# Swapping side chains on a minibinder for sirohydrochlorin cobaltochelatase

Sirohydrochlorin cobaltochelatase is an enzyme that inserts cobalt into a precursor of vitamin B12. The target here came from Caloramator, and the binder was a helical miniprotein of 66 residues.

Target sequence, possibly a single domain of the enzyme: MEAILLISHGSRSNEAEKTFFRVAEEFEKFIGMKVYPTFMEFNRPGIEMAIENMYSDGVRKIIAMPYFLYSGIHIKEDVPEMLKCAKEKYNDLIIEFVGPIDFHPLMLEILKERLEDKRVRI

Starting binder: NRAEFEETMRKVGRLLVRKVRRAATDYREALEAGGEEEEKARLVLEEGQYELRSNIANFRRWLAAQ

Modelled complex:
């Protein structure tokens, strides 16, 4: 069984956490594959716990997708290293890592729509 | 290679230690608020501690197999 691990940095904000869970849920509906949300820090489940849960559910191939706008130096190194360590526990597990979103022209369409949203004068 | 992976496991261990230390600080602060904030922070800390223990155990098993 193949599934997606959607990875965020995490946040102390309850609202941010809820938004990320919604993203994962809507992405699952959109793509038609199981999506497991995870967080590097602040929220549950963490990466190791998420992989343990996926493995327990019968997942043997993980597509790891970072949900970050930019690649920070720690994110480029930390996430792949955490995945390598977690993988070592399961000799029949395959993990493939997808690069971060970075720049994508569709994000310009989102920004364009945001220009037309309500604004608050500071 | 073996040396590269050993360093990877040590780096991840250090990341998990920092995560647990920050979660512990957050939990200590949440004790003053109580209720759902305290329970949420406690669970984050407890899961981080589990992840760190798991990392250490896995590293020891890997070393023994070398």
């Amino acid at each position: 069984m193949e599934a997606i691990l959607l990875i965020s940095h995490g946040s102390r904000s309850n609202e941010a956490e809820k938004t990320f869970f919604r993203v994962a849920e809507e992405f699952e509906k959109f793509i038609g594959m199981k999506v497991y949300p995870t967080f590097m820090e602040f929220n549950r489940p963490g990466i190791e716990m998420a992989i343990e849960n996926m493995y327990s559910d019968g997942v043997r191939k993980i597509i790891a997708m970072p949900y970050f706008l930019y690649s920070g130096i720690h994110i480029k190194e930390d996430v792949p290293e955490m995945l390598k360590c977690a993988k070592e526990k399961y000799n029949d597990l395959i993990i493939e890592f997808v690069g971060p979103i970075d720049f994508h022209p569709l994000m310009l369409e989102i920004l364009k729509e945001r220009l037309e949203d309500k604004r608050v004068r500071i | 290679n073996r040396a590269e992976f050993e360093e990877t496991m040590r780096k991840v261990g250090r990341l998990l230690v920092r995560k647990v230390r920050r979660a512990a600080t957050d939990y200590r602060e949440a004790l003053e608020a109580g209720g759902e904030e305290e329970e949420k922070a406690r669970l984050v800390l407890e899961e981080g501690q589990y992840e760190l223990r798991s990392n250490i155990a896995n590293f020891r098993r890997w070393l023994a197999a070398q």

The site on the target took in the stretch from Met40 to Gly46, mostly loop, and the helical residues that follow it through Glu52. On one side lay Arg12, Asn14 and Glu17, and on the other a helical surface running from Asp78 to Lys89. The binder met this site with two helices.

All structures and changes in binding described here were predicted, and none was measured. A script chose the swaps, and each mutant was compared with the working design, meaning the best binder up to that point.

## 1. Lys11His, Glu47Gly, Glu51Met and Ser54Gln

These four swaps brought a large predicted loss. Binder Lys11 had formed a salt bridge with target Glu81, and Ser54 a hydrogen bond with target Lys89. The two glutamates had bonded to the target backbone at Gly46 and Met49. The mutant could not be placed reliably on the target, so its contacts were unknown and no single swap could be blamed.

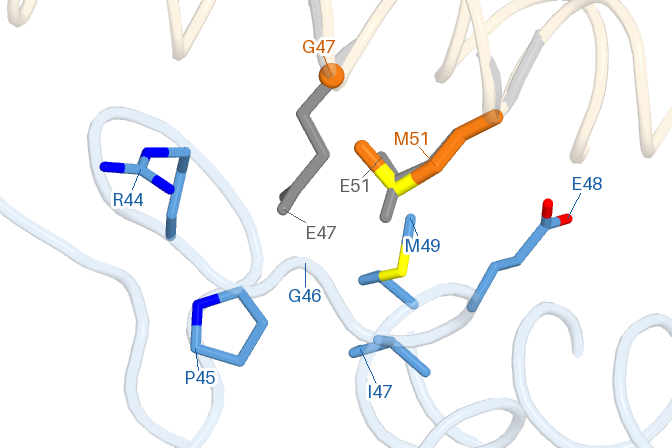
Glu51Met and Glu47Gly laid onto the earlier pose near target Arg44 to Met49, with old side chains gray, new ones orange and target residues blue. In every panel, a dashed line is a polar contact in that particular model; a bond that most other predictions lack is treated as absent in the text.

## 2. Lys11Asp, Val12Ile, Arg22Gln and Lys40Arg

This mutant came out far behind in the prediction. Its position on the target was uncertain, but the chemistry suggested possible causes. Asp11 put a negative charge where the binder had faced target Glu81, and Gln22 could not keep the salt bridge to target Glu41. Ile12 also added bulk at a spot that had rested against target Glu81, Met82 and Cys85.

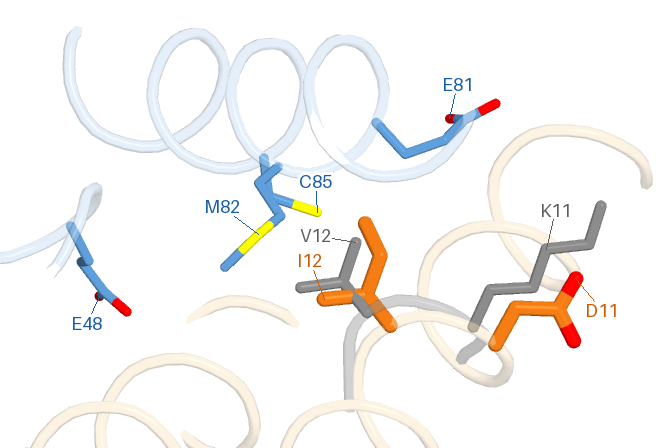
Val12Ile and Lys11Asp with target Glu48, Glu81, Met82 and Cys85.

## 3. Met9Leu, Glu37Gln, Leu43Gln and Glu47Thr

Together these were predicted to impair binding severely. Binder Leu9 and Gln43 kept their predecessors' contacts with target Cys85 and Arg44, while Gln37 lost a hydrogen bond to target Asn14. The short Thr47 bonded to target Arg44 but no longer reached Pro45, Gly46 or Met49. That retreat may have mattered, though it was not tested alone.

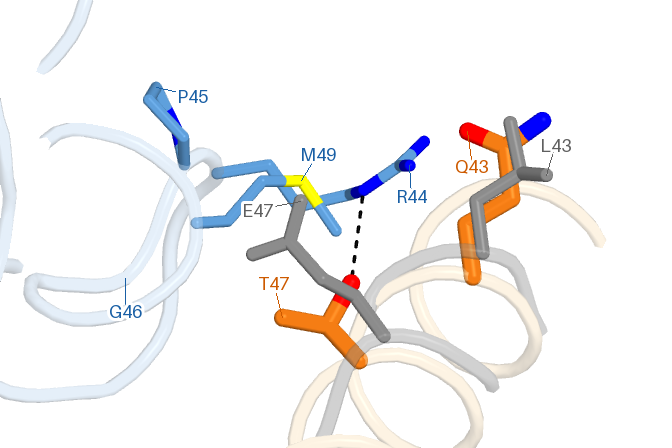
Glu47Thr and Leu43Gln with target Arg44, Pro45, Gly46 and Met49.

## 4. Leu15Met, Leu16Asp, Glu47Lys and Glu51Asp

The predicted loss was large, and no dependable pose emerged. Binder Lys47 reversed a charge beside target Arg44, and Asp16 brought an acid close to target Glu48. Asp51 shortened a side chain that had reached the target backbone at Met49. Any of these could have contributed.

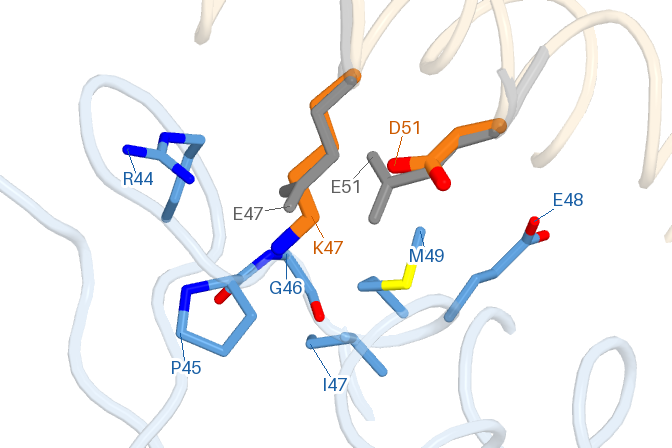
Glu47Lys and Glu51Asp laid onto the earlier pose, with target Arg44 to Met49.

## 5. Leu16Gln

Leu16Gln was predicted to be harmless, but no help. Leucine, on the binder's first helix, had only grazed target Glu48 and Met82. Glutamine made a hydrogen bond to Glu48, which perhaps earned too little to offset the cost of pulling polar groups away from water. The working design kept its leucine.

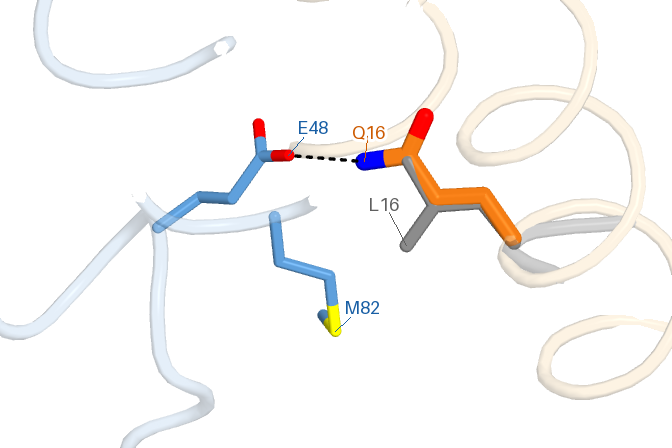
Leu16Gln with target Glu48 and Met82.

## 6. Phe5Gly

Predicted binding was essentially unchanged by Phe5Gly. The ring, near the start of the first helix, had lain against target Lys84 and Glu88, and glycine made no lasting contact. Binder Lys11 also lost its salt bridge, while Thr8 gained a hydrogen bond to target Glu81 and Met9 reached target Glu88. This end of the interface seemed able to readjust. The swap was not kept.

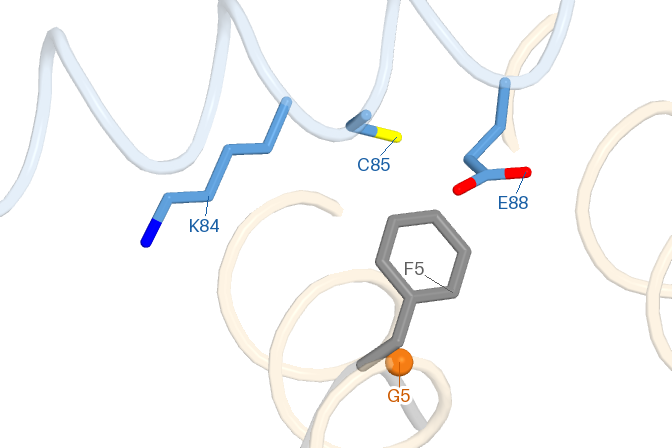
Phe5Gly with target Lys84, Cys85 and Glu88.

## 7. Leu16Lys, Leu43Ala, Tyr50Phe and Glu51Leu

This combination was predicted to be very harmful, and its pose was too uncertain to read. Binder Phe50 lacked the hydroxyl suited to bonding with target Glu52, and Leu51 had no polar tip to offer the target backbone. Ala43 trimmed a side chain that had leaned on target Arg44. Their effects could not be separated from each other or from that of Lys16.

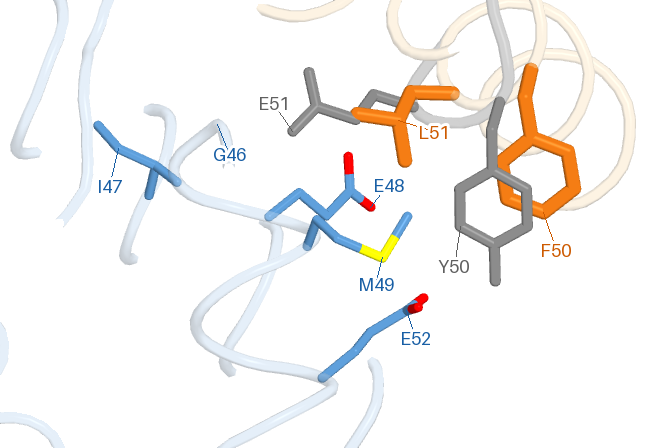
Glu51Leu and Tyr50Phe with target Gly46 to Met49 and Glu52.

## 8. Lys40Asn, Val44Gln, Glu47Tyr and Asn58Gln

The prediction put this mutant far behind. It did form new hydrogen bonds, from binder Asn40 and Gln44 to target Arg44, and from Gln58 to target Glu88 and the Cys85 backbone. However, Lys40's links to target Asn14 and Glu17 vanished, Tyr47 missed target Pro45 and Met49, and Tyr50 lost its bond to target Glu52. The new bonds apparently did not make up for what was displaced.

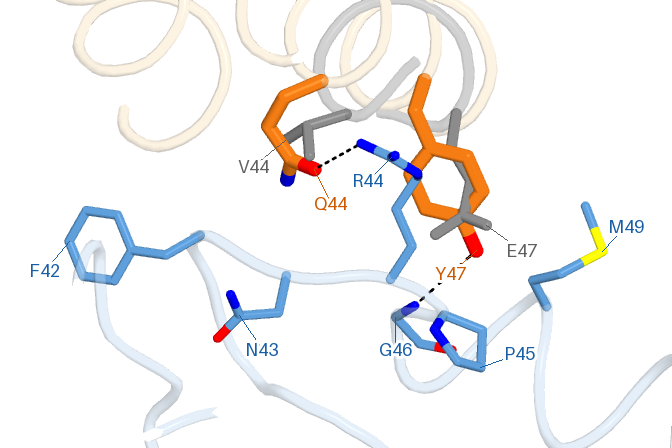
Glu47Tyr and Val44Gln with target Phe42 to Gly46 and Met49.

## 9. Glu47Met

Glu47Met alone gave a predicted loss. Methionine still lay along the target loop at Arg44, Pro45 and Gly46, but the hydrogen bond to the Gly46 backbone and the contact with Met49 were gone. A carboxylate can accept a bond from a backbone amide and also suits a neighbouring arginine, so similar length was probably not enough at this second-helix position.

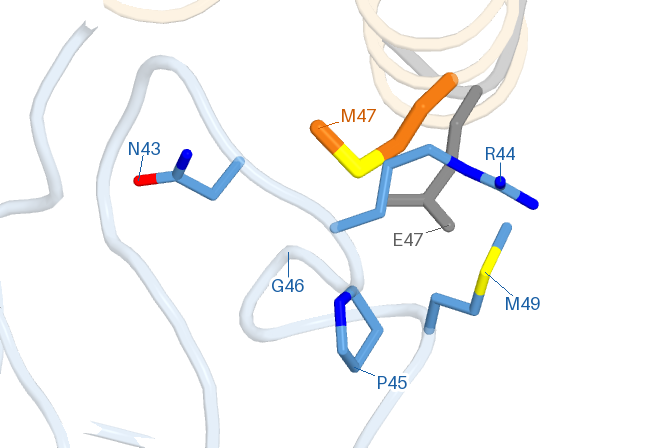
Glu47Met with target Asn43 to Gly46 and Met49.

## 10. Leu15Pro

A large predicted loss followed Leu15Pro. Leucine had rested against target Asp78, and the mutant had no trustworthy pose. Proline lacks the amide hydrogen needed within a helix, so it likely distorted the binder's first helix as well as removing a contact.

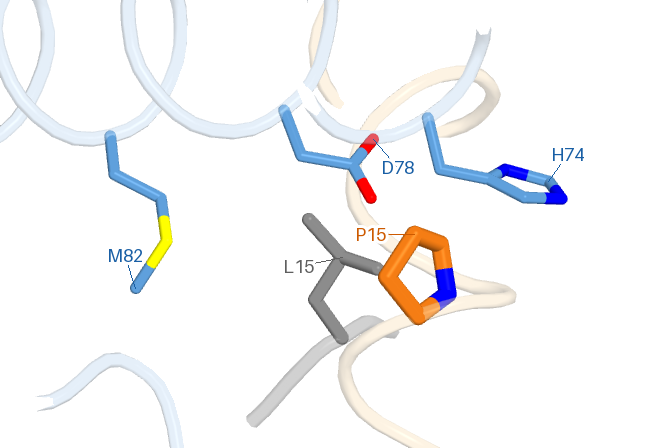
Leu15Pro laid onto the earlier pose, with target His74, Asp78 and Met82.

## 11. Lys11Arg, Arg22Lys, Glu37Ala and Asn55His

These four swaps came out ahead in the prediction, and all were carried into the working design. Binder Arg11 preserved the salt bridge to target Glu81. Lys22 kept the one to target Glu41 and, although it gave up contact with Phe42, no longer crowded the like-charged target Arg12. His55 settled against target Cys85, where asparagine had only brushed Glu48. Ala37 dropped the hydrogen bond to target Asn14. Reduced repulsion and added packing were plausible sources of the gain, but neither was isolated.

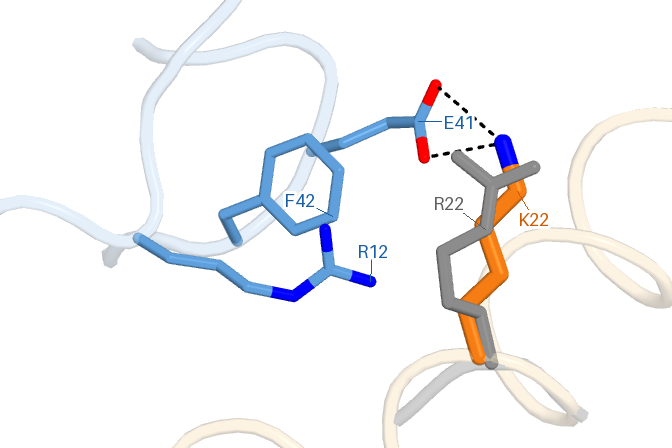
Arg22Lys with target Arg12, Glu41 and Phe42.

## 12. Asp26Ala, Val44Leu, Asn58Ala and Trp62Lys

Against the updated working design, this set was predicted to impair binding greatly. Binder Ala26 lost the salt bridge to target Arg12, Ala58 lost a hydrogen bond to the target's Cys85 backbone, and Lys19 let go of the target's Met40 backbone. Leu44 added contact with target Asn43 and Lys62 paired with target Glu88, but these additions seemed too small to compensate.

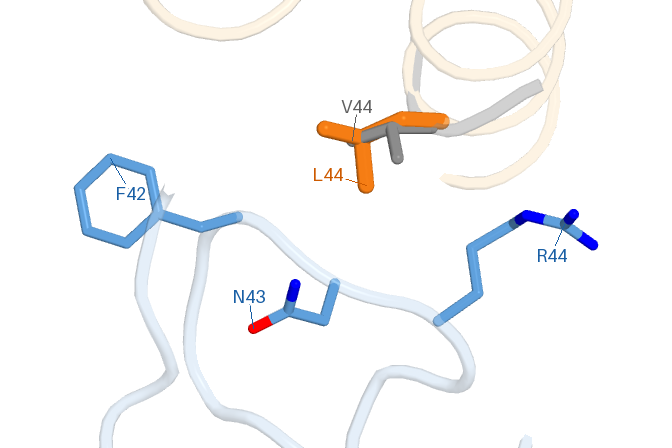
Val44Leu with target Phe42, Asn43 and Arg44.

## 13. Val44Pro

Val44Pro was predicted to be very harmful. Valine had sat against target Phe42, whereas proline made only glancing contact with Phe42 and Arg44. Losing that hydrophobic contact while straining the binder's second helix probably explained the result.

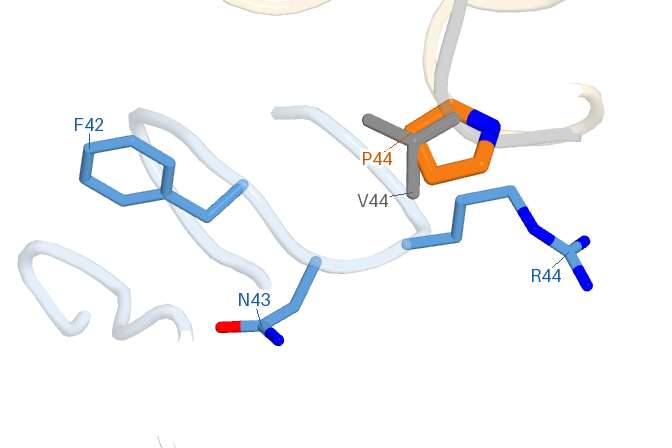
Val44Pro with target Phe42, Asn43 and Arg44.

## 14. Leu15Trp

The prediction for Leu15Trp was about level with the working design. Tryptophan traded leucine's contact with target Asp78 for target Met40 and Met82. Binder Lys19 gained packing on target Glu41, while Arg11 lost packing on target Glu81. There was evidently room for a large ring, but the changes appeared to cancel, and leucine stayed.

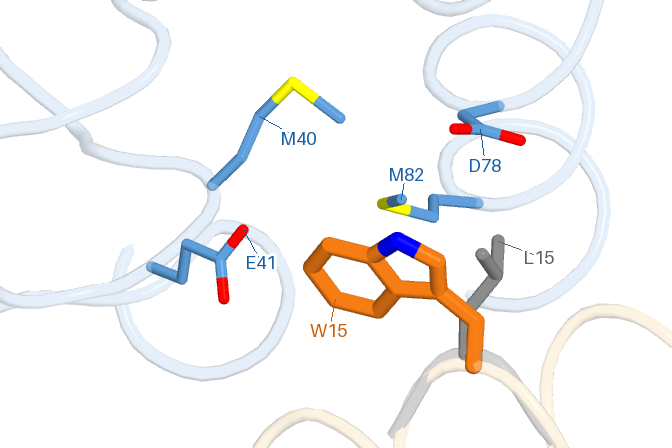
Leu15Trp with target Met40, Glu41, Asp78 and Met82.

## 15. Tyr50Asn

With Tyr50Asn, the binder came out behind in the prediction. Tyrosine had covered target Met49 and Glu52 and hydrogen-bonded to the latter, but asparagine held on to neither. Next door, binder Glu51 lost its contact with target Gly46 and its bond to the Met49 backbone. The ring may therefore have helped to seat this part of the helix.

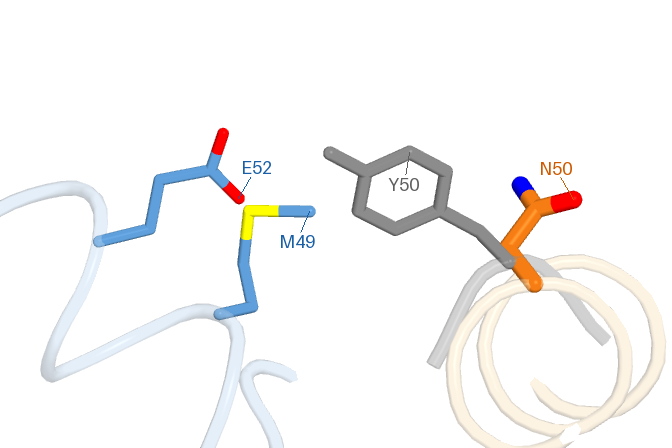
Tyr50Asn with target Met49 and Glu52.

## 16. Glu47Leu

Glu47Leu produced a large predicted loss, with no reliable placement on the target. Like methionine, leucine could not supply the hydrogen bond to the target's Gly46 backbone. Its shorter, branched shape may have fitted the loop less well still, although there were no contacts to confirm this.

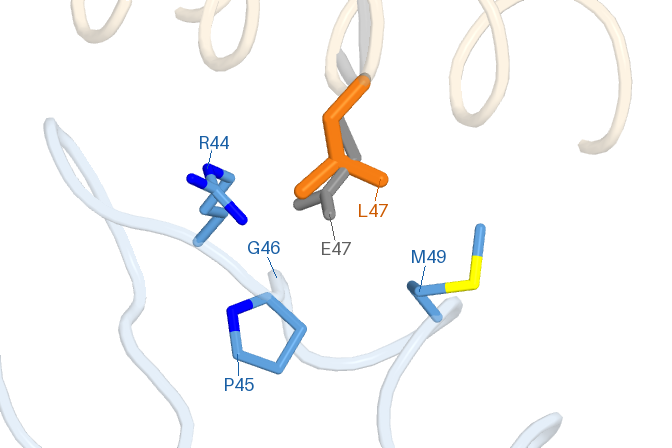
Glu47Leu with target Arg44, Pro45, Gly46 and Met49.

## 17. Leu16Ala, Tyr50Gln, Leu52Ile and Trp62Lys

This mutant fell far behind in the prediction. Binder Ala16 lost the contact leucine had by now made with target Glu48, and Gln50 lost target Met49 and Glu52. Position 52 of the binder made no stable contact with either side chain. Lys62 again formed a salt bridge to target Glu88, and Lys19 again lost its bond to the target's Met40 backbone. Given the asparagine result, removing Tyr50 probably accounted for some of the loss.

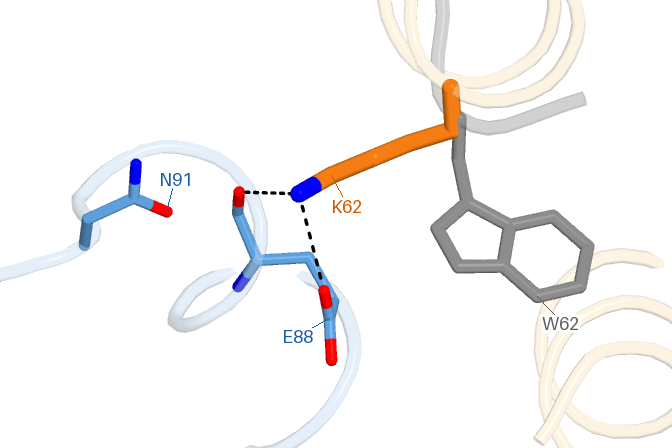
Trp62Lys with target Glu88 and Asn91.

## 18. Leu16Tyr

Leu16Tyr was predicted to improve binding and joined the working design. Where leucine had touched only target Glu48, tyrosine spanned Glu48 and Met82. Binder Leu15 also reached Met82, and Glu51 gained a hydrogen bond to the target's Glu48 backbone, although Arg11 lost packing on target Glu81. The broad ring seemed to fill space between two target helices that leucine and glutamine had left open.

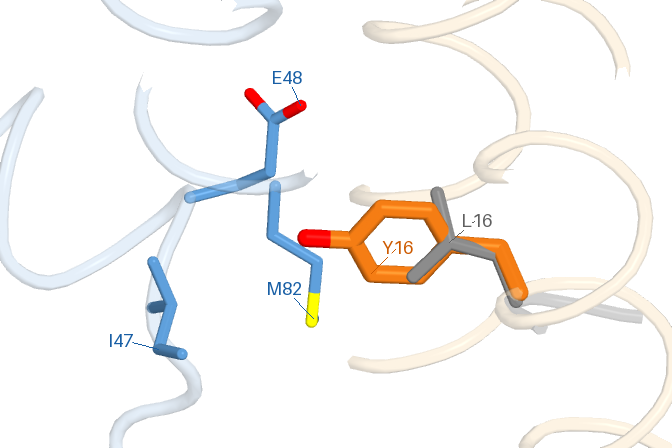
Leu16Tyr with target Ile47, Glu48 and Met82.

## The final design

The best design overall carried Lys11Arg, Leu16Tyr, Arg22Lys, Glu37Ala and Asn55His. It came out ahead of the starting binder in the prediction, with a confidently modelled interface.

Final binder: NRAEFEETMRRVGRLYVRKVRKAATDYREALEAGGEAEEKARLVLEEGQYELRSHIANFRRWLAAQ

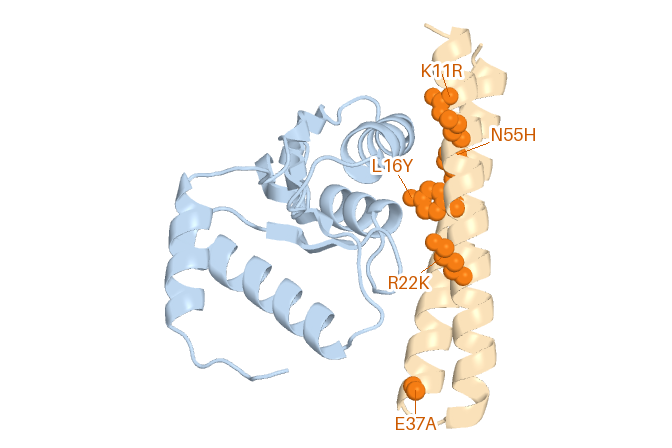
The whole final complex, with the target pale blue, the binder pale orange and the side chains that differ from the start as orange spheres.

## What this target wants

The predictions favored polar side chains that reach the target backbone around Gly46 to Met49. Glutamate at binder position 47 had the clearest support, since both nonpolar single swaps were predicted to impair binding. Tyr50 beside it supplied a ring for target Met49 and a hydrogen bond to Glu52. Glu51 also bonded to this backbone, but was never changed alone.

Around target Met82 and Cys85, the predictions favored filling space, above all with tyrosine at binder position 16. Val12, Leu15 and His55 shared this surface, while Val44 met target Phe42. Position 15 accepted tryptophan, and Phe5 appeared dispensable.

The final design also matched charges, with binder Arg11, Lys22 and Lys40 facing target Glu81, Glu41 and Glu17, and binder Asp26 facing target Arg12. The evidence for these pairs came mainly from combined swaps, so their individual worth remained uncertain.

The predictions argued against proline within either helix, a nonpolar side chain at 47 and a small polar one at 50. They also gave little reason to chase new hydrogen bonds or salt bridges at the expense of contacts already in place.